Minibinder design against a Hyphomicrobiales cytochrome c

A histidine from the CXXCH motif, the usual heme attachment sequence of c-type cytochromes, sits near one end of the site on this target, a cytochrome c from Hyphomicrobiales. The binder is a 79-residue minibinder with two helices joined by a loop. All structures and outcomes here come from computer prediction, and none has been confirmed by experiment.

Target sequence: MVAVVAVWPMAVAQDMQHHHMHGPAAGAEQPQSGAAADPRDLVRLPAPMQEHMLANMRDHLAAVGEIVGNLADGKLDAAAKISEQRLGMTSLTQHDAAHLAPYMPQPMQDLGTSMHRAASRLAITIQDADVAPSVETMAAVNRGLSDTLSACNGCHAAYRIR

Starting binder: MTNKEILEENYERVIEIADELEELRDEAENDHRNGSIDDDEFEIILDQLDIAIRQVERNIRRLRRLIREEEEEEEEEAA

The predicted pose of the binder on its target:
């Protein structure tokens, strides 16, 4: 029973209570890092570059949501295209990343490149699963998605932009 | 690797994915609080991430069920 475990497509049929409902969800009681001491390194950019960088990050977040949504809907081809075009190495041209690079510390640039490469590998992995759905290929998709998100969060754990 | 072992690895990865999406959501909330994104941009981002998190959590429940089904099959085969 291998192909059926394309675990993403079948999860969409469930709708239900979610939010780790053990207590209040909505994050109302969780401390937020933005108002208190923040241990992350601050990266200062000229205002136009800050706005450009933040717009790119917002597009990356939207792309992540769309990738996961398309995977859950069984739309693997669409998920792969979004992963390559909006998050992968192809996105660097669309986001004009070369003009931002001189304003970023080298370790931050390295983390960004690692994320974009991971997203390009993810796109290929999703395409492979689209051609040959199986428990193994869908596990590879989840591994690739986890790797990509870890790279995103690695940068967010280390840096803030101002 | 057995089917169960693959499903268990997948389960651990999907747990990590959920945690990482929650971290991205927390960062978006922080950016909104400090004025880096406006109300409209925040709403769009939050909607996408919340949808993704809900779908991932449904996937976690499905994987837990599939793993239990594999355990039951292995017990029947061993008996």
């Amino acid at each position: 029973m291998v192909a059926v475990v394309a675990v993403w497509p079948m999860a969409v049929a469930q709708d239900m209570q979610h939010h780790h409902m053990h207590g209040p969800a909505a994050g109302a009681e969780q401390p937020q890092s933005g108002a208190a001491a923040d241990p992350r390194d601050l990266v200062r950019l000229p205002a136009p570059m800050q706005e450009h960088m933040l717009a790119n990050m917002r597009d990356h977040l939207a792309a992540v949501g769309e990738i996961v949504g398309n995977l859950a809907d069984g739309k693997l081809d669409a998920a792969a295209k979004i992963s390559e075009q909006r998050l992968g190495m192809t996105s660097l041209t669309q986001h004009d990343a070369a003009h931002l690079a001189p304003y970023m510390p080298q370790p931050m640039q390295d983390l960004g490149t690692s994320m974009h490469r991971a997203a390009s590998r993810l796109a290929i992995t999703i395409q492979d699963a689209d051609v040959a759905p199986s428990v193994e290929t869908m596990a590879a998709v989840n591994r690739g998605l986890s790797d990509t998100l870890s790279a995103c969060n690695g940068c967010h754990a280390a840096y803030r932009i101002r | 690797m057995t089917n169960k072992e693959i499903l268990e690895e997948n389960y651990e990865r999907v747990i990590e994915i959920a945690d990482e999406l929650e971290e991205l959501r927390d960062e978006a909330e922080n950016d909104h609080r400090n004025g880096s994104i406006d109300d409209d941009e925040f709403e769009i981002i939050l909607d996408q991430l919340d949808i993704a998190i809900r779908q991932v959590e449904r996937n976690i429940r499905r994987l837990r069920r599939l793993i239990r089904e594999e355990e039951e099959e292995e017990e029947e085969e061993a008996a």

In the starting model, the binder's first helix runs along the target from V135 to that histidine, H156. Its second helix lies against target R58, L61, V68 and A72. Each design below makes one or more swaps in the incumbent, meaning the best binder so far, and is compared with it.

Binding to the target under S36D is predicted to improve. In the binder's loop, S36 only grazes target L54 and R58, whereas D36 rests against L54 and the binder changes position. A negative charge plausibly suits a region with arginines nearby, including target R162, though the movement makes the cause hard to isolate. This design becomes the incumbent.

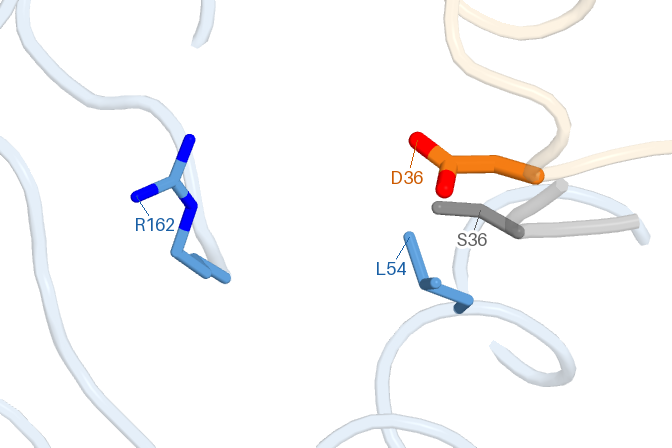
S36D near target L54 and R162, with the old side chain in gray, the new one in orange and target residues in blue. The close-ups each come from a single predicted structure, whose polar contacts are dashed; the text goes by what most predictions agree on, which may be fewer bonds.

The short version for N3I: likely no change in predicted binding. Position 3 is at the beginning of the first helix, and neither asparagine nor isoleucine keeps a contact with the target, so the added hydrophobic surface appears to go unused. Binder L24 picks up a backbone hydrogen bond to target N153, but the incumbent stays.

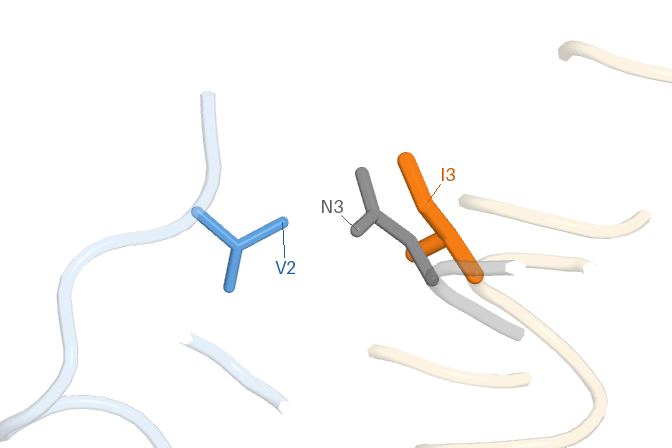
N3I near target V2, with the old binder overlaid on the new pose.

What is modeled next is N10H, and it appears to impair binding to the target. In the first helix, N10 lies against target A139 and hydrogen bonds to N142. Histidine keeps both interactions and also reaches M138, so the contacts alone do not explain the loss. The binder does move, which may mean that a rigid ring is awkward to accommodate here. N10 is retained.

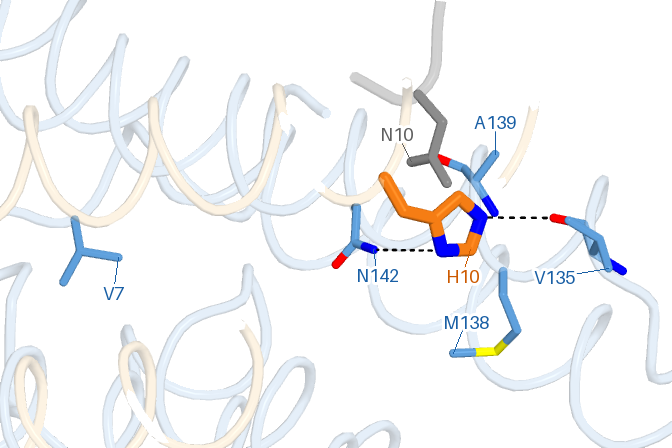
N10H with target V135, M138, A139 and N142.

The pair R13Q and R62I is predicted to be binding-neutral. Binder R13, in the first helix, lies against target N142 and R143, close to the latter's positive charge. Glutamine keeps the packing and removes the likely repulsion. In the second helix, R62 rests on target M10, which isoleucine hardly reaches. The two effects could be small or could cancel, and neither swap is kept.

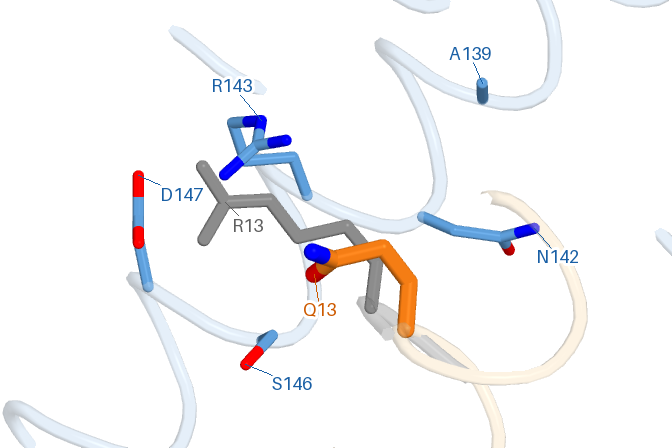
R13Q with target N142, R143 and S146 among the surrounding residues.

The model says L21Y greatly weakens the interface with the target. L21, midway along the first helix, packs against target L149. With tyrosine there, the prediction cannot place the binder reliably, so there are no new contacts to interpret. A large ring with a polar hydroxyl probably fits this hydrophobic spot poorly. Leucine stays.

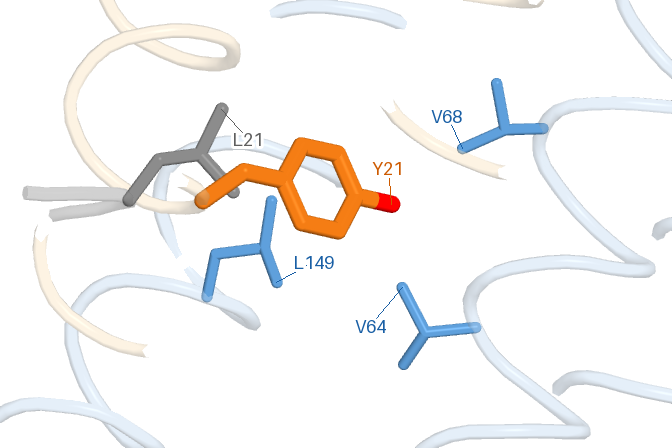
L21Y with target V64, V68 and L149.

If the binder is given E43K, it is expected to bind the target no differently. Neither side chain at this second-helix position has a lasting contact with the target, which probably explains why reversing the charge matters so little. The binder shifts, and its E20 and the backbone of its L24 gain hydrogen bonds to target N153, with no net benefit. The incumbent is unchanged.

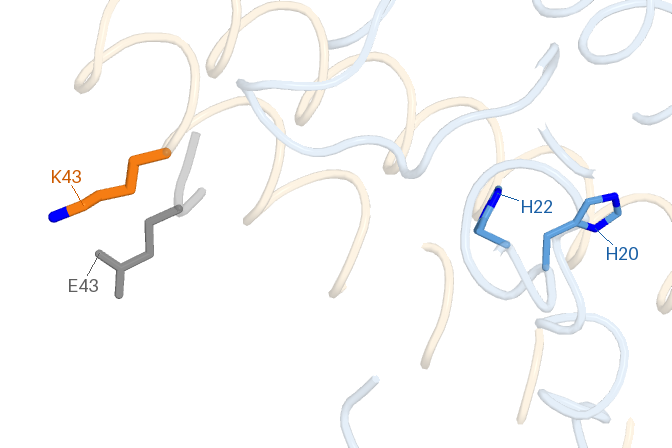
E43K near target H20 and H22.

Binding under N10Q and E20Q together is predicted to improve greatly. Both swaps are in the first helix. Q10, one methylene longer than asparagine, keeps the contacts with target A139 and N142, adds packing on M138 and hydrogen bonds to the backbone of V135. Unlike the histidine tried earlier, it offers reach with flexibility.

Binder Q20 keeps the glutamate's packing on target L149 and its hydrogen bonds to S150 and, through the backbone, N153. Its other packing moves from S150 to S146, and it gains a hydrogen bond to the S146 backbone. An amide can donate to a backbone carbonyl, which a charged carboxylate cannot. Neither swap is tested alone, so the credit is shared, and both enter the incumbent.

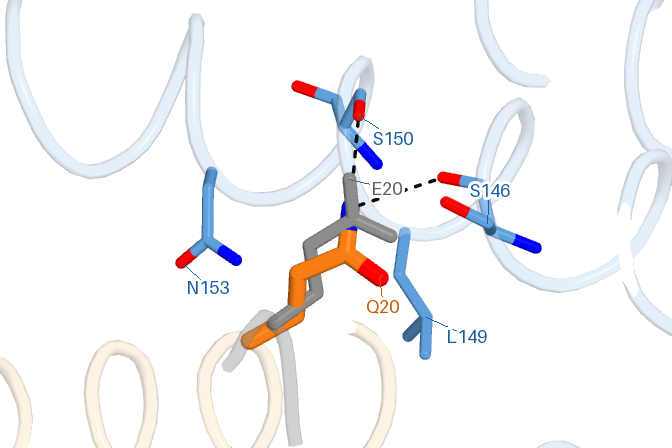
E20Q with target S146, L149, S150 and N153.

The short version for N3L: likely much worse binding in the model. Leucine merely brushes target V135, as asparagine does in the current incumbent. The binder moves, however: its A52 meets target V68, but its I17 leaves L149 and its E27 loses packing and a salt bridge with R40. Isoleucine was tolerated here in an earlier background, and the local contacts do not explain why leucine costs so much. N3 stays.

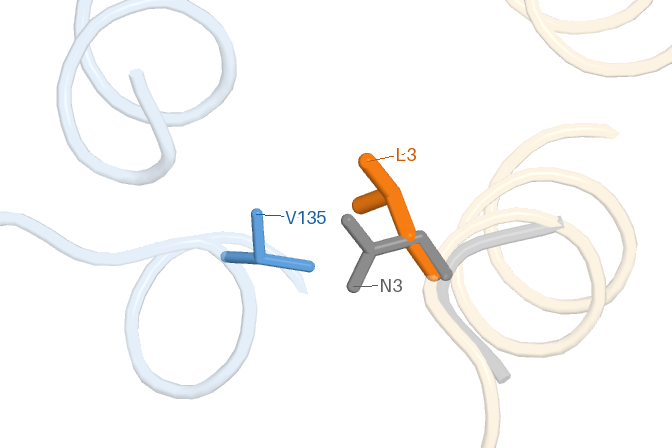
N3L beside target V135, with the old binder superimposed on the new pose.

The next design models E23D, which appears to leave binding unaffected. In the first helix, E23 packs against target N153 and hydrogen bonds to it, while the shorter aspartate scarcely touches it. That interaction therefore seems dispensable, as exposed hydrogen bonds competing with water often are. The swap is not adopted.

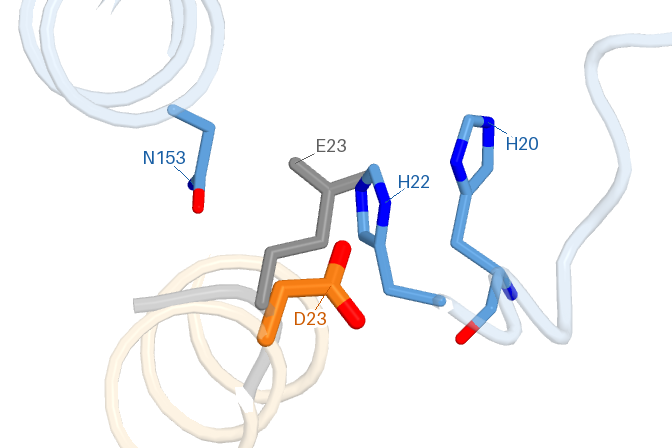
E23D with target N153, H20 and H22.

Combining L7F with L21F is a large predicted loss for binding. Near the start of the first helix, L7 skims target V135, and F7 skims both V135 and A3. F21 extends beyond target L149 to V64 and V68. The binder shifts, and although its N59 reaches target W8, its Q10 comes off M138, I17 off L149 and E27 off R40. Given the tyrosine result, a ring at position 21 may be wedging the helix out of place, but F7 could also contribute. Both leucines remain.

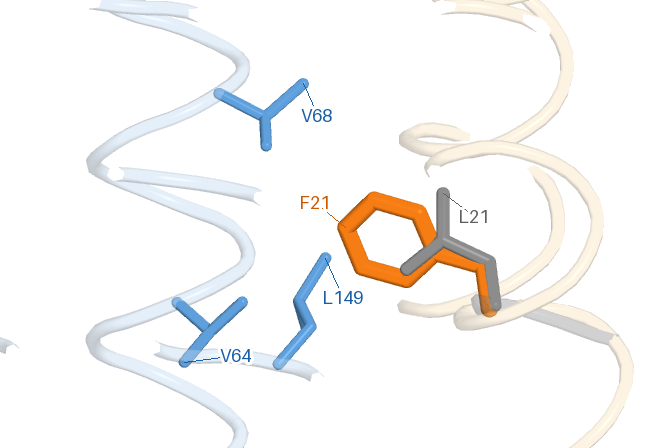
L21F with target V64, V68 and L149, the old binder being overlaid on the new pose.

The model says I17A with D36E severely weakens the interface. In the incumbent, I17 of the first helix sits among target N142, L145, S146 and L149, and D36 in the loop forms salt bridges with R160 and R162. The new design has no dependable placement on the target. Alanine would remove most of a central hydrophobic side chain, while glutamate would keep the charge but alter its reach. Either could be responsible, and both are discarded.

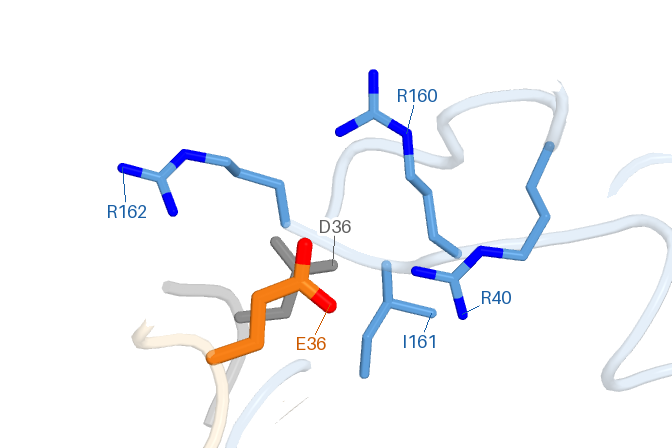
D36E with target R40, R160, I161 and R162.

Given I45F, the binder is expected to bind the target better. In the second helix, I45 touches target L61, whereas the phenylalanine lies against L54, M57 and R58. Leucine, methionine and the aliphatic part of arginine can make a broad nonpolar surface, which probably suits a flat ring. Binder E23 loses its packing on target N153, again suggesting that this contact is optional. F45 joins the incumbent.

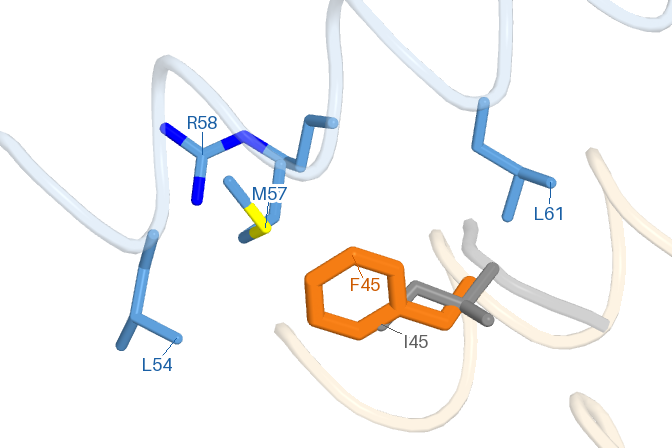
I45F with target L54, M57, R58 and L61.

Binding under N34Y and F45Y is predicted to be badly impaired. At the end of the first helix, N34 hydrogen bonds to target D38 and has a backbone hydrogen bond with R162. Y34 gives up the R162 link, packs on D38 and bonds to the backbone of A37 and D38. Y45 leaves target L54 and M57 and lies on R58 and L61 instead.

Binder E23 regains target N153, but E27 loses its packing on R40, and D36 ends up near the like charge of target D38. A hydroxyl may be unwelcome in the nonpolar patch, or the bulk at position 34 may disturb the loop. The design cannot separate these explanations, and neither swap is kept.

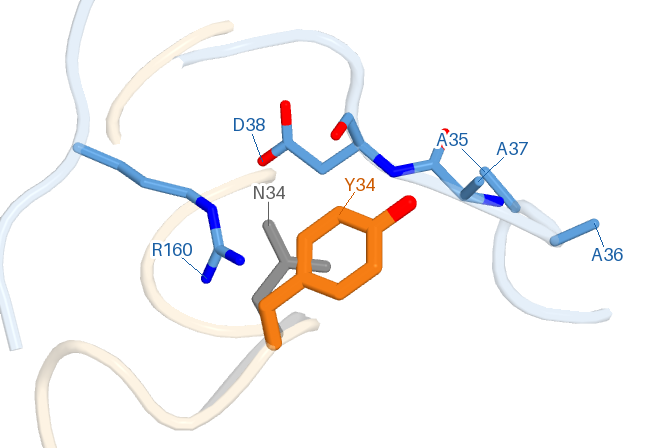
N34Y near target A37, D38 and R160, with the old binder laid over the new pose.

The short version for I6T: likely no change in modeled binding. Threonine packs against target V135 and E136 just as isoleucine does, and further along the first helix L24 gains contact with target C152. Both side chains are beta-branched, so shape may matter more than hydrophobicity at this edge of the site. The incumbent keeps I6.

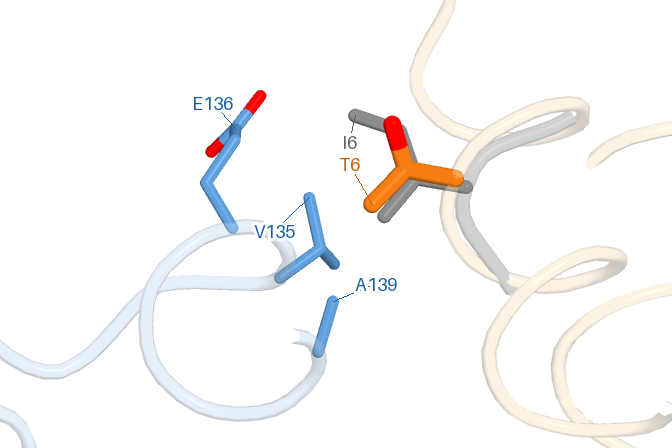
I6T with target V135, E136 and A139.

Modeled together, Q48E and L49I appear to leave binding unaffected. Both are in the second helix. E48 keeps the glutamine's packing on target L61 and A62 but loses its hydrogen bond to the R58 backbone, and I49 touches L61 as leucine does. Binder E23 recovers its contacts with target N153 and F45 reaches L61, which may offset the lost bond. Neither swap is carried forward.

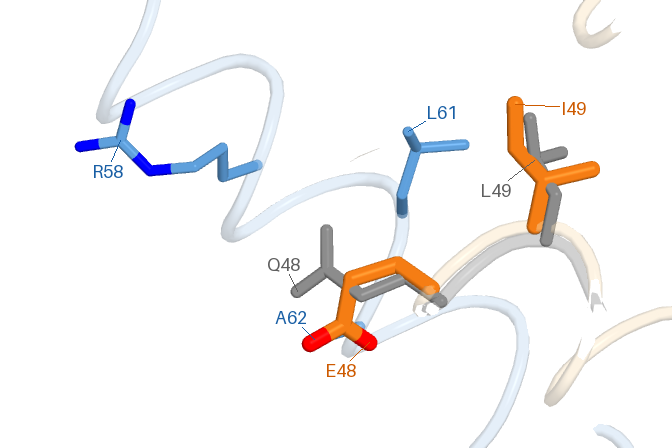
Q48E and L49I with target R58, L61 and A62.

R62Q is a large loss for predicted binding. Neither arginine nor glutamine at this second-helix position holds a steady contact with the target in this comparison. The binder shifts, taking its L7 off target V135 while E23 gains N153 and F45 gains L61. These contacts do not account for so large a drop, and the earlier neutral design containing R62I argues against a strict need for arginine. R62 stays.

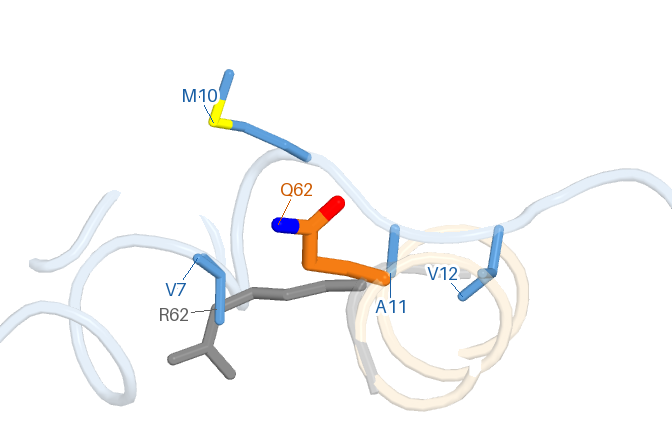
R62Q near target V7, M10, A11 and V12, with the old binder superimposed on the new pose.

The model says L49I with E70Q leaves the interface with the target intact. I49 again takes over leucine's contact with target L61, and position 70, late in the second helix, has no stable contact as either residue. Binder E23 regains its packing and hydrogen bond with target N153, to no clear advantage. Position 49 seems to accept either aliphatic side chain, and the incumbent stands.

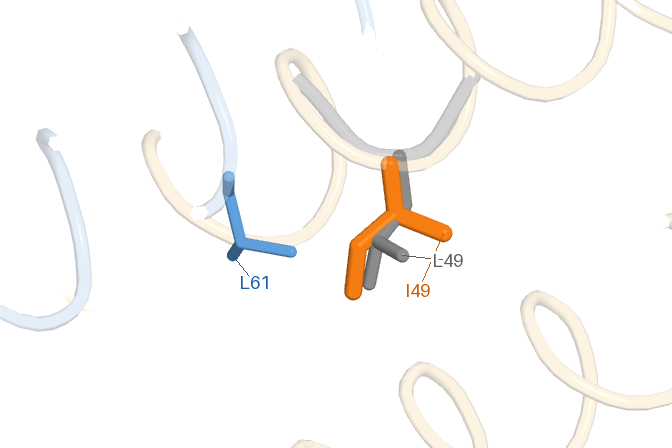
L49I beside target L61.

The best design overall carries N10Q, E20Q, S36D and I45F. It is predicted to bind far better than the starting binder, and its interface is modeled with confidence.

Final binder: MTNKEILEEQYERVIEIADQLEELRDEAENDHRNGDIDDDEFEIFLDQLDIAIRQVERNIRRLRRLIREEEEEEEEEAA

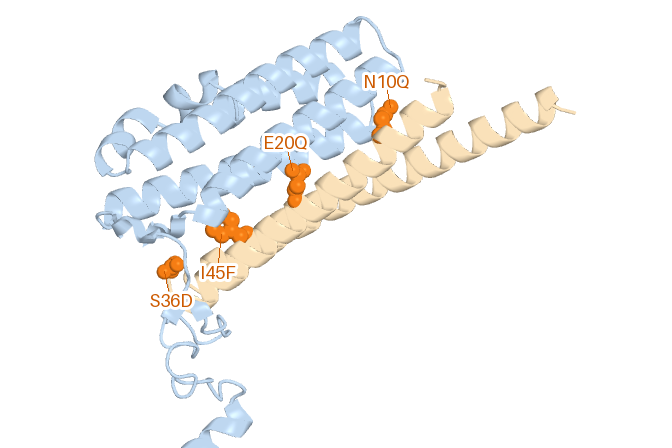
The final complex, with the target in pale blue, the binder in pale orange and the side chains that differ from the start as orange spheres.

Along the binder's first helix, the predictions favor aliphatic side chains at 17 and 21, against target L145 and L149, flanked by glutamines at 10 and 20 that hydrogen bond to both backbone and side chains of the target. Near the loop they favor acidic residues facing arginines: binder E27 and D31 pair with target R40, and D36 with R160 and R162. On the second helix they favor phenylalanine at 45, against target L54, M57 and R58, with leucine or isoleucine at 49 against L61. Positions 6, 23, 43 and 70 appear tolerant of the swaps tried.

The predictions disfavor aromatic rings at 21, histidine at 10 and, for less clear reasons, leucine at 3 and glutamine at 62. They also disfavor I17A with D36E and N34Y with F45Y, though each is tested only as a pair. Extra contacts at one position are no guarantee of better predicted binding, so each swap is worth checking for what it displaces elsewhere on the target.